# A helical minibinder against CheX

The starting design was a 91-residue, four-helix minibinder directed at the chemotaxis protein CheX from Tranquillimonas rosea.

Target sequence: MPDALLLSDRLDHAATAALHADLLARRGTALEVDGRKVTFLGTLAAQLLVSAKKTWAQDGLAFHITPSEDMAAQVDGLGLGEELLDGEAPR

Starting design: MTKEERKELAKEILEVLEHLDKYDLDPVIALKVIRGMLAMILAANRGYSEEEAKKIGVKVAKSPLKPSLSAEERKEEFLKQIKKAIEELEN

Predicted starting complex, target first:
Amino acid sequence: MPDALLLSDRLDHAATAALHADLLARRGTALEVDGRKVTFLGTLAAQLLVSAKKTWAQDGLAFHITPSEDMAAQVDGLGLGEELLDGEAPR
Amino acid sequence: MTKEERKELAKEILEVLEHLDKYDLDPVIALKVIRGMLAMILAANRGYSEEEAKKIGVKVAKSPLKPSLSAEERKEEFLKQIKKAIEELEN
Repeated sequence: MPDALLLSDRLDHAATAALHADLLARRGTALEVDGRKVTFLGTLAAQLLVSAKKTWAQDGLAFHITPSEDMAAQVDGLGLGEELLDGEAPR
Repeated sequence: MTKEERKELAKEILEVLEHLDKYDLDPVIALKVIRGMLAMILAANRGYSEEEAKKIGVKVAKSPLKPSLSAEERKEEFLKQIKKAIEELEN
């Protein structure tokens, strides 16, 4: 079963370094990313998640994000909805 | 968007450019997002409403990058546009 990575409620610049480390630690295994608590998504964190999704796809491993409504709206506001959240539904 | 919010967004753009290699960001995605954020700032500087400026930014972010410029040339062009946008905020 893939490990779930729980995103903090505020993914600002300070949180991005921790998110990067968390993603690196889980590389090589299928991953569930739980974004249901996210209220603020910073530009760096959003792009980091897109890069991680591409890395997991390149590795041939599952990468699934469950966004909050706030997170999904913020991703769309950056123009990243198709790259990051295609087929994902907020809860 | 307030003038202060536009300045903070310009700072986020610079942070993305500085951290492309550190976080293994996809350079094509990062440059598209930056271009959209610049378009939003410039629209807001020129009197568009917040909603219209956001729509312009998303449309620009989703547009393909021109293939005639290298990633380094695009970075240099965006740095010039960021400087111009900041100068417009000072006026």

Helix 1 of the binder lay against target H13, T16, A17, H20, T43 and L44. The following loop met target Q47, L48, S51 and K54, helix 2 reached from target T43 to E83, and helix 3 rested on target G77 and G79. All structures and outcomes here are computed predictions, untested by experiment.

Each variant was built from, and compared with, the working design, the best one so far. Residue numbers refer to the binder unless marked as the target's.

## The central loop and helix 2

L25→N replaced a loop leucine packed on target Q47 and L48, while K32→R changed a helix 2 residue with no steady contact. Placed in the starting design, the pair left predicted binding about where it was. N25 only grazed the target, but R32 formed a salt bridge with target E83, perhaps offsetting the lost packing. Neither was kept.

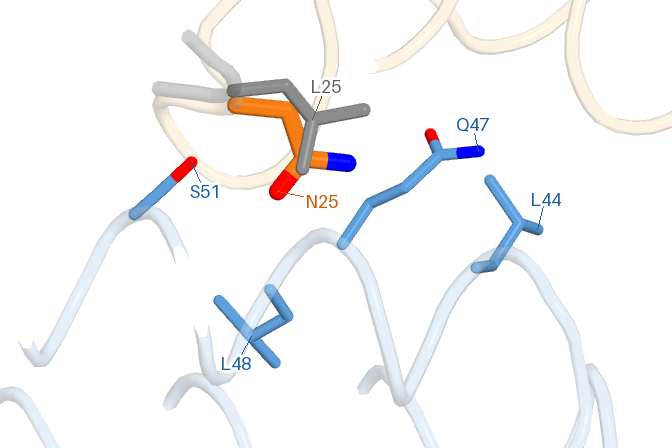
L25→N near target L44, Q47, L48 and S51, with the old side chain gray, the new one orange and target residues blue. In every panel, a dashed line is a polar contact in that particular model; only those that persist from model to model count as bonds in the text.

In helix 2, I29→T and V33→T altered residues lying against target V50 and E83, and Q47 and L80, respectively. The complex was predicted to form more readily, and this became the working design. T29 still touched target V50 and hydrogen-bonded to target K54 and E83, while T33 bonded to target Q47 and packed on target L78. Threonine, branched like its predecessors but carrying a hydroxyl, plausibly suited this partly polar surface.

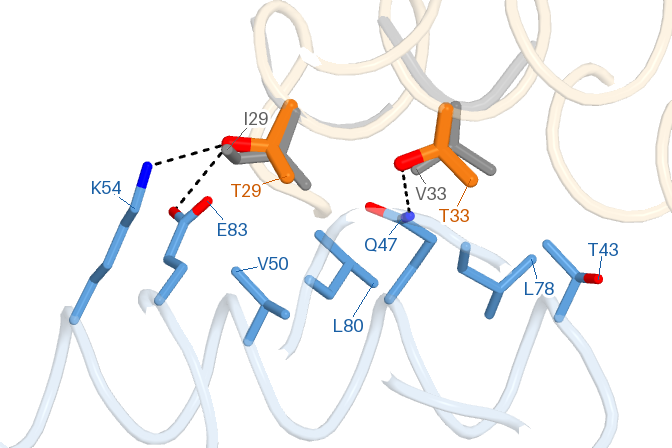
I29→T and V33→T among target Q47, V50, K54, L78 and E83.

D24→L changed a loop residue that skimmed target S51, and T33→H replaced the new partner of target Q47. The computed effect on binding was unfavorable. H33 kept that hydrogen bond and L24 packed on target Q47 and L48, but L25 lost both contacts, suggesting that the loop had traded one leucine for another while rearranging.

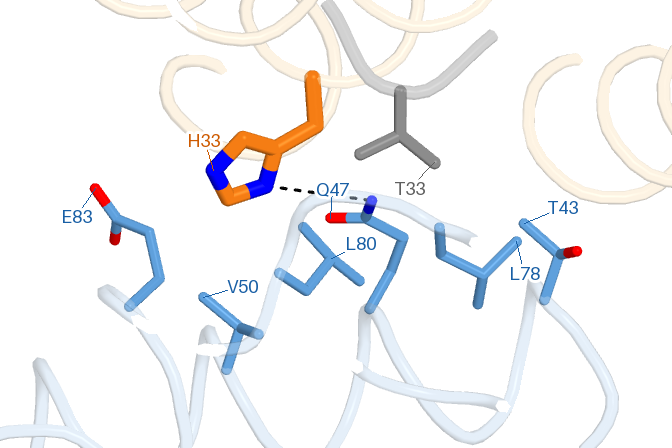
T33→H beside target Q47, V50 and L80.

## The flanking helices and the binder's body

H19→V shortened a helix 1 residue touching target H13 and L44, and V58→W enlarged the helix 3 contact with target G77. Binding was expected to stay roughly level with the working design. The binder shifted, placing W58 on target E82 and E83 and costing E12 its bond to the backbone of target T43. Gains and losses may have cancelled, and the variant was set aside.

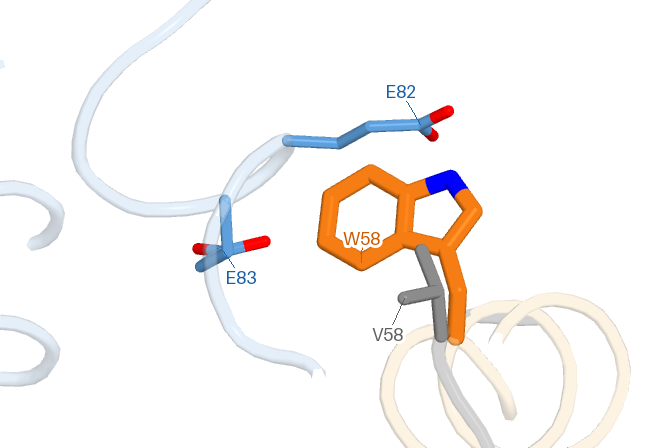
V58→W near target E82 and E83, with the old binder laid onto the new pose.

L20→M in helix 1 and A85→I in helix 4 involved no steady target contacts. With both applied, predicted binding went up, and they were carried forward. Neither new residue reached the target, so the contacts did not explain the gain; altered packing within the binder was one possibility.

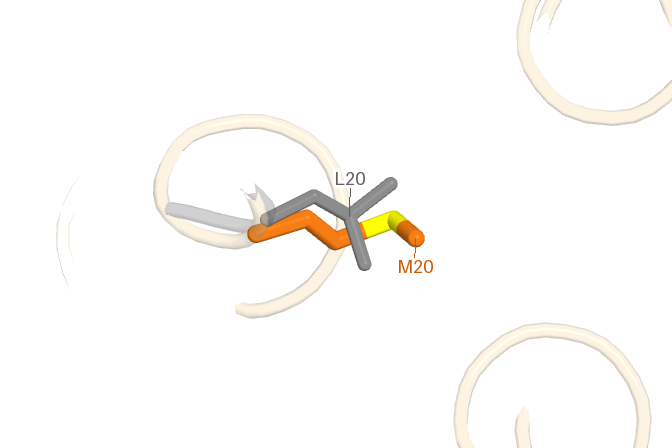
L20→M, with no target residue close enough to draw.

## Helix 1 and its neighbors

E12→Y, E15→Q, D26→S and K62→R came together. E12 had hydrogen-bonded to target T43, including its backbone, and D26 had bonded to target S51 and paired with target K54. E15 and K62 had touched target H13 and G79, respectively. The set shifted predicted binding sharply for the worse, leaving no reliable pose. Removing carboxylates from two separate anchor points was a plausible cause.

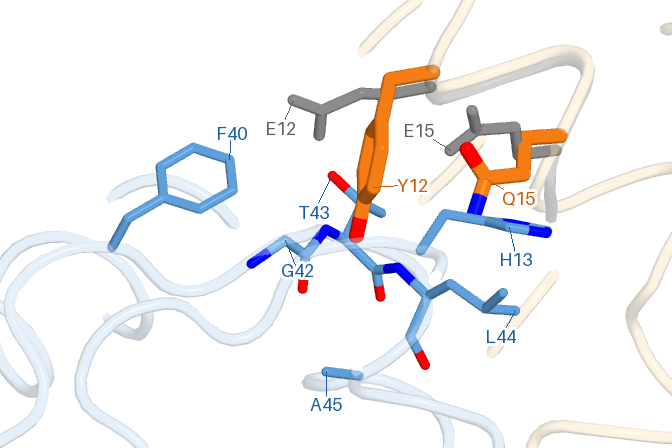
E12→Y and E15→Q near target H13, F40 and T43, with the variant laid onto the earlier pose.

V16→T, H19→F, T33→V and R74→Q changed V16's contact with target T43 and L44, H19's with target H13 and L44, T33's with target Q47 and L78, and a noncontacting helix 4 residue. The complex was predicted to form about as readily, so the working design stood. F19 kept the histidine's partners. V33 could not hydrogen-bond to target Q47, but T16 now did, possibly compensating.

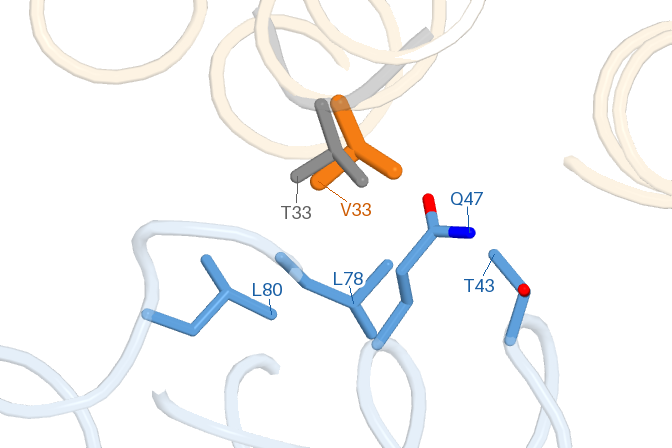
T33→V beside target Q47, L78 and L80.

V16→F enlarged the valine on target T43 and L44, while M37→N replaced a helix 2 methionine spanning target T43 and L78. The modelled effect on binding was strongly unfavorable. F16 packed on target L44 and Q47, and N37 bonded to target T43, but E12 lost its hold on that threonine entirely. The ring's bulk or the shorter, polar asparagine may have unsettled this patch.

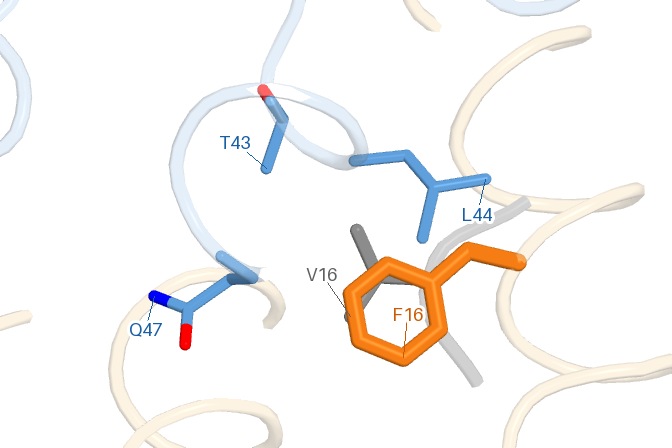
V16→F beside target T43, L44 and Q47.

E12→Y, H19→R, K22→M and D26→E altered the respective partners of target T43, of H13 and L44, of H20 (a glancing contact), and of S51 and K54. Binding was expected to decrease. E26 preserved the aspartate's interactions, R19 added a bond to target H13, and M22 remained marginal. Y12 lay on target F40 without bonding to target T43, making it the likeliest source of the loss.

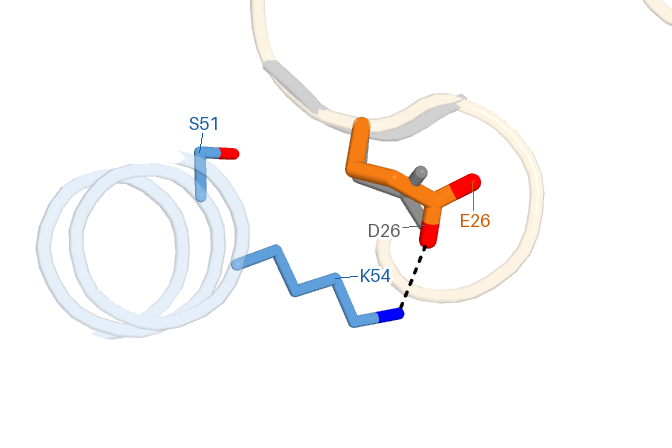
D26→E beside target S51 and K54.

Y23→T removed a ring that covered target T16, A17, H20 and L44, and L25→M changed the leucine on target Q47 and L48. Predicted binding fell steeply. T23 only brushed target L48, M25 retained just target Q47, and D26 lost its backbone bond to target S51. Threonine was probably too small to replace the ring's broad contact.

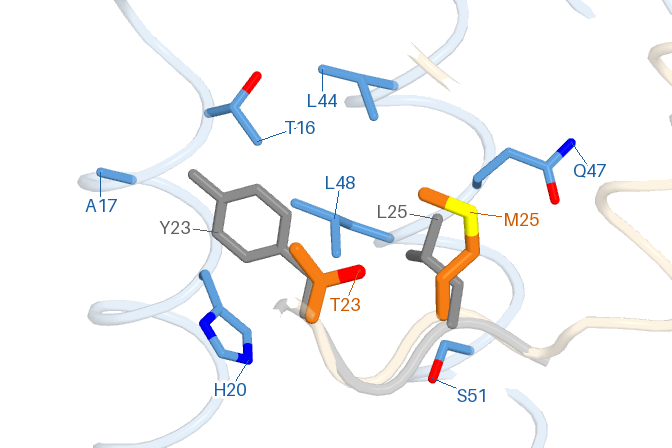
Y23→T and L25→M among target T16, A17, H20, L44, Q47 and L48.

## Around target T43 and Q47

E12→L and M37→A changed two partners of target T43, alongside L25→Y at target Q47 and L48 and T29→K at target V50, K54 and E83. Together they shifted modelled binding very unfavorably, and no dependable pose emerged. Lost hydrogen bonds, lost packing and a positive charge near target K54 could each have contributed.

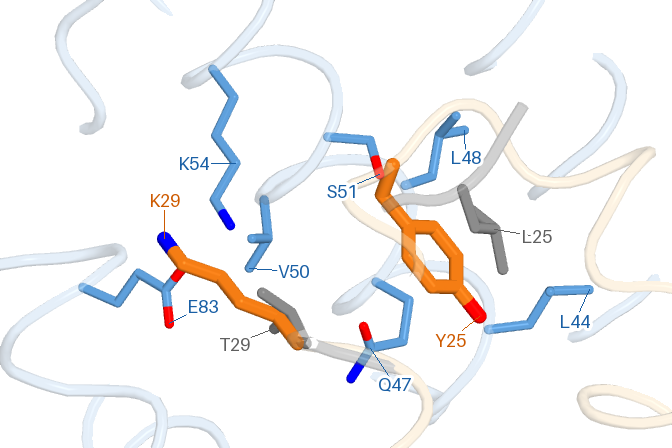
T29→K and L25→Y near target Q47, L48, K54 and E83, with the variant laid onto the earlier pose.

E12→Q and Y23→E replaced the helix 1 contacts with target T43 and the patch around target H20. They came with A61→V and K62→G, where the old residues had grazed target L78 and packed on target G79. The complex was predicted to form far less readily, with no trustworthy pose. Losing the tyrosine may again have mattered, though it was not isolated.

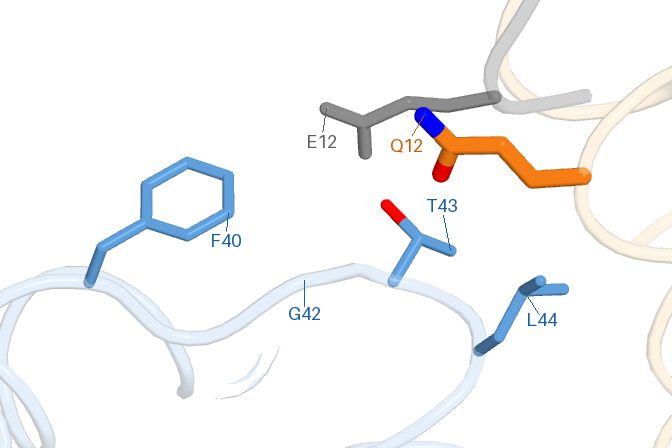
E12→Q beside target F40, G42, T43 and L44.

E12→K reversed the charge facing target T43, and K62→L changed the residue on target G79. The predicted effect on binding was unfavorable. K12 scarcely reached the threonine, L62 made no steady contact, and V16 lost target L44. Lysine cannot accept hydrogen bonds as glutamate does, which likely contributed.

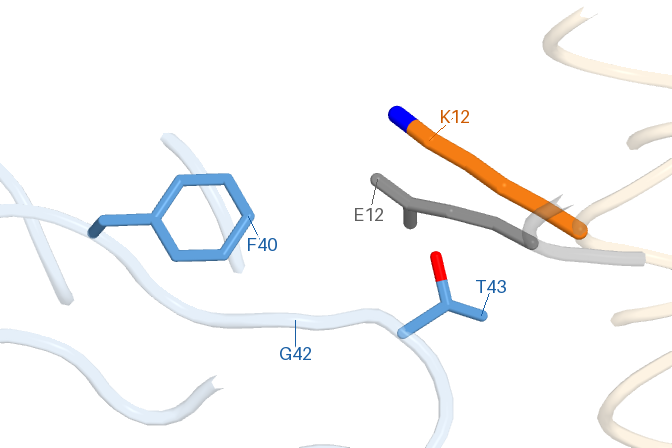
E12→K beside target F40, G42 and T43.

L25→W enlarged the leucine on target Q47 and L48. A30→D changed a helix 2 alanine that packed against target Q47 and bonded to it through the backbone. Binding was expected to decrease greatly, and the binder could not be placed with confidence. A large ring and a new charge may have been too much for this close approach.

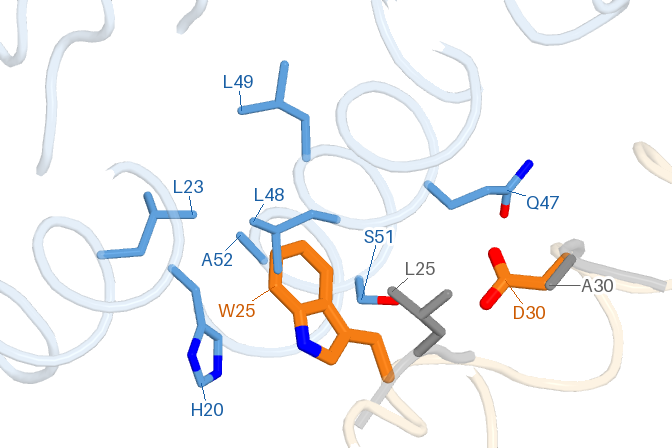
L25→W and A30→D near target Q47, L48 and S51, with the variant laid onto the earlier pose.

H19→R, K22→F, L25→Q and M37→R replaced residues that respectively touched target H13 and L44, skimmed H20, packed on Q47 and L48, and spanned T43 and L78. Predicted binding dropped heavily, again without a reliable pose. Polar side chains at both 25 and 37 may have removed too much nonpolar packing.

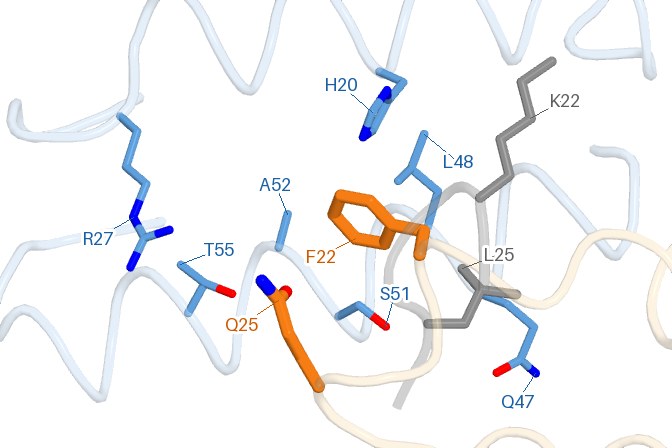
L25→Q and K22→F near target H20, Q47 and L48, with the variant laid onto the earlier pose.

## On and off the contact face

T2→S near the N terminus, K7→L in helix 1, and L31→F and N45→E in helix 2 all changed residues without steady target contacts. They shifted predicted binding favorably and joined the working design. None gained a contact, and A30 lost its packing on target Q47, so the interface offered no explanation.

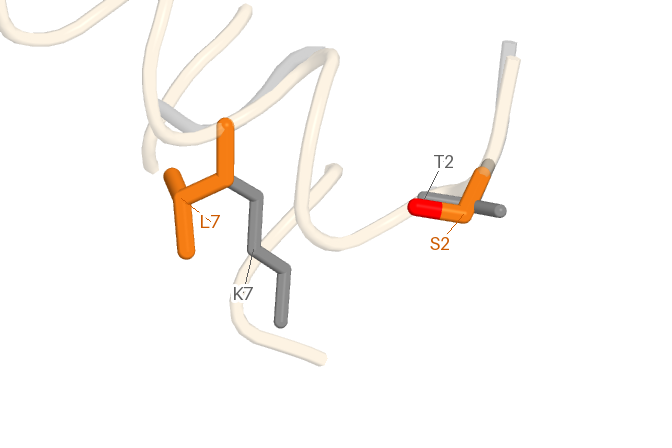
T2→S and K7→L, with no target residue close enough to draw.

E15→R, L25→M, A30→G and V58→A changed the respective partners of target H13, Q47 and L48, Q47 again, and G77. The complex was predicted to form much less readily. Most contacts survived, although A58 barely reached the target. That small loss hardly explained the large drop; glycine may also have destabilized helix 2.

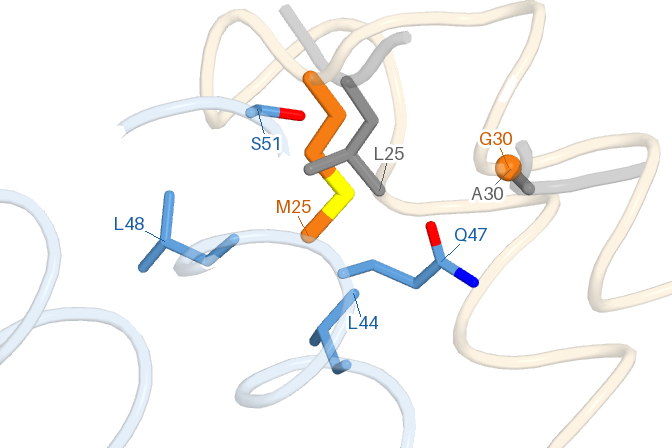
L25→M and A30→G beside target L44, Q47, L48 and S51.

E12→L replaced the hydrogen-bonding partner of target T43, and V58→G removed the side chain on target G77. The computed effect on binding was severely unfavorable. Both new residues only grazed the target, while V16, M37 and K62 lost target L44, L78 and G79, respectively. Weakening two sites at once apparently loosened the packing around them.

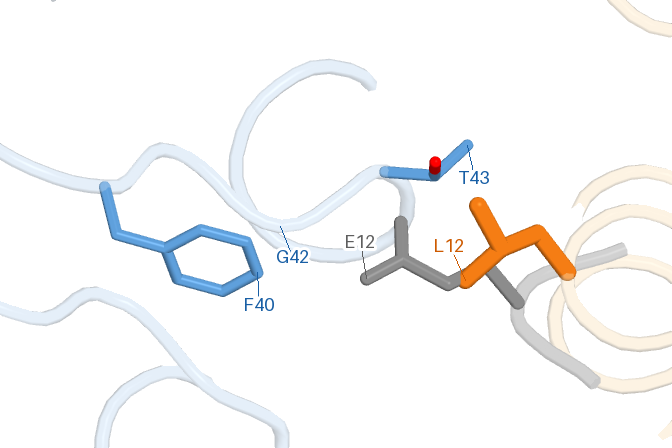
E12→L beside target F40, G42 and T43.

L42→E in helix 2 and L69→I in a loop changed residues that had no steady hold on the target. Binding was expected to stay about level. Neither replacement made contact, consistent with that result, and neither was kept.

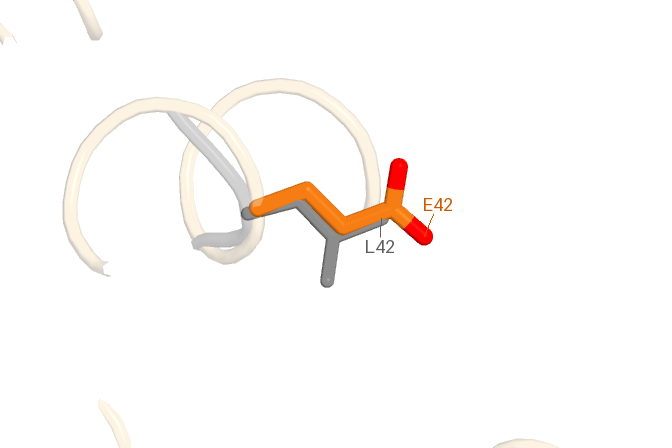
L42→E, with no target residue close enough to draw.

## What CheX asks of a binder

The best design carried I29→T, V33→T, L20→M, A85→I, T2→S, K7→L, L31→F and N45→E. Its predicted binding was far better than the starting design's, and its interface was modelled with confidence.

Final design: MSKEERLELAKEILEVLEHMDKYDLDPVTAFKTIRGMLAMILAAERGYSEEEAKKIGVKVAKSPLKPSLSAEERKEEFLKQIKKIIEELEN

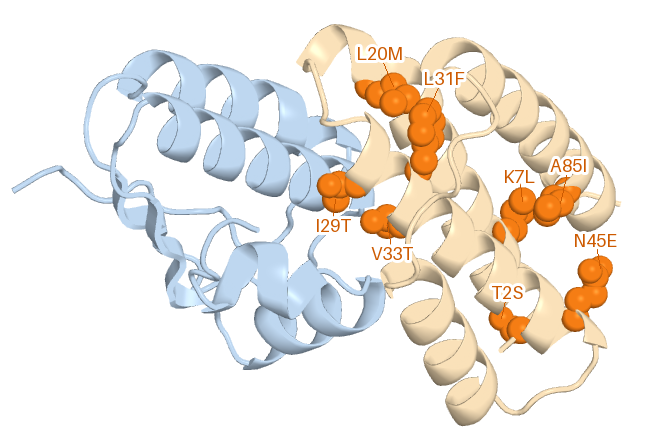
The final complex, with the target pale blue, the binder pale orange and side chains that differ from the start as orange spheres.

Because mutations always came in groups, assignments to single positions remained inferences. The predictions favored glutamate at 12, hydrogen-bonding to target T43; every variant replacing it fared worse. They also favored tyrosine at 23 across target T16, A17, H20 and L44, and an acidic residue at 26 opposite target K54. Threonines at 29 and 33 suited target K54, E83 and Q47, although valine at 33 was tolerated when T16 supplied a bond to that glutamine.

Between these sites, the predictions favored modest nonpolar side chains: V16 on target T43 and L44, L25 on target Q47 and L48, A30 close to target Q47, M37 on target T43 and L78, and V58 on target G77. Position 19 was more forgiving, and positions away from the interface were worth varying. The changes to avoid were those that accompanied predicted losses: large rings at 16 or 25, aspartate or glycine at 30, smaller residues at 58, and replacement of E12, Y23 or M37.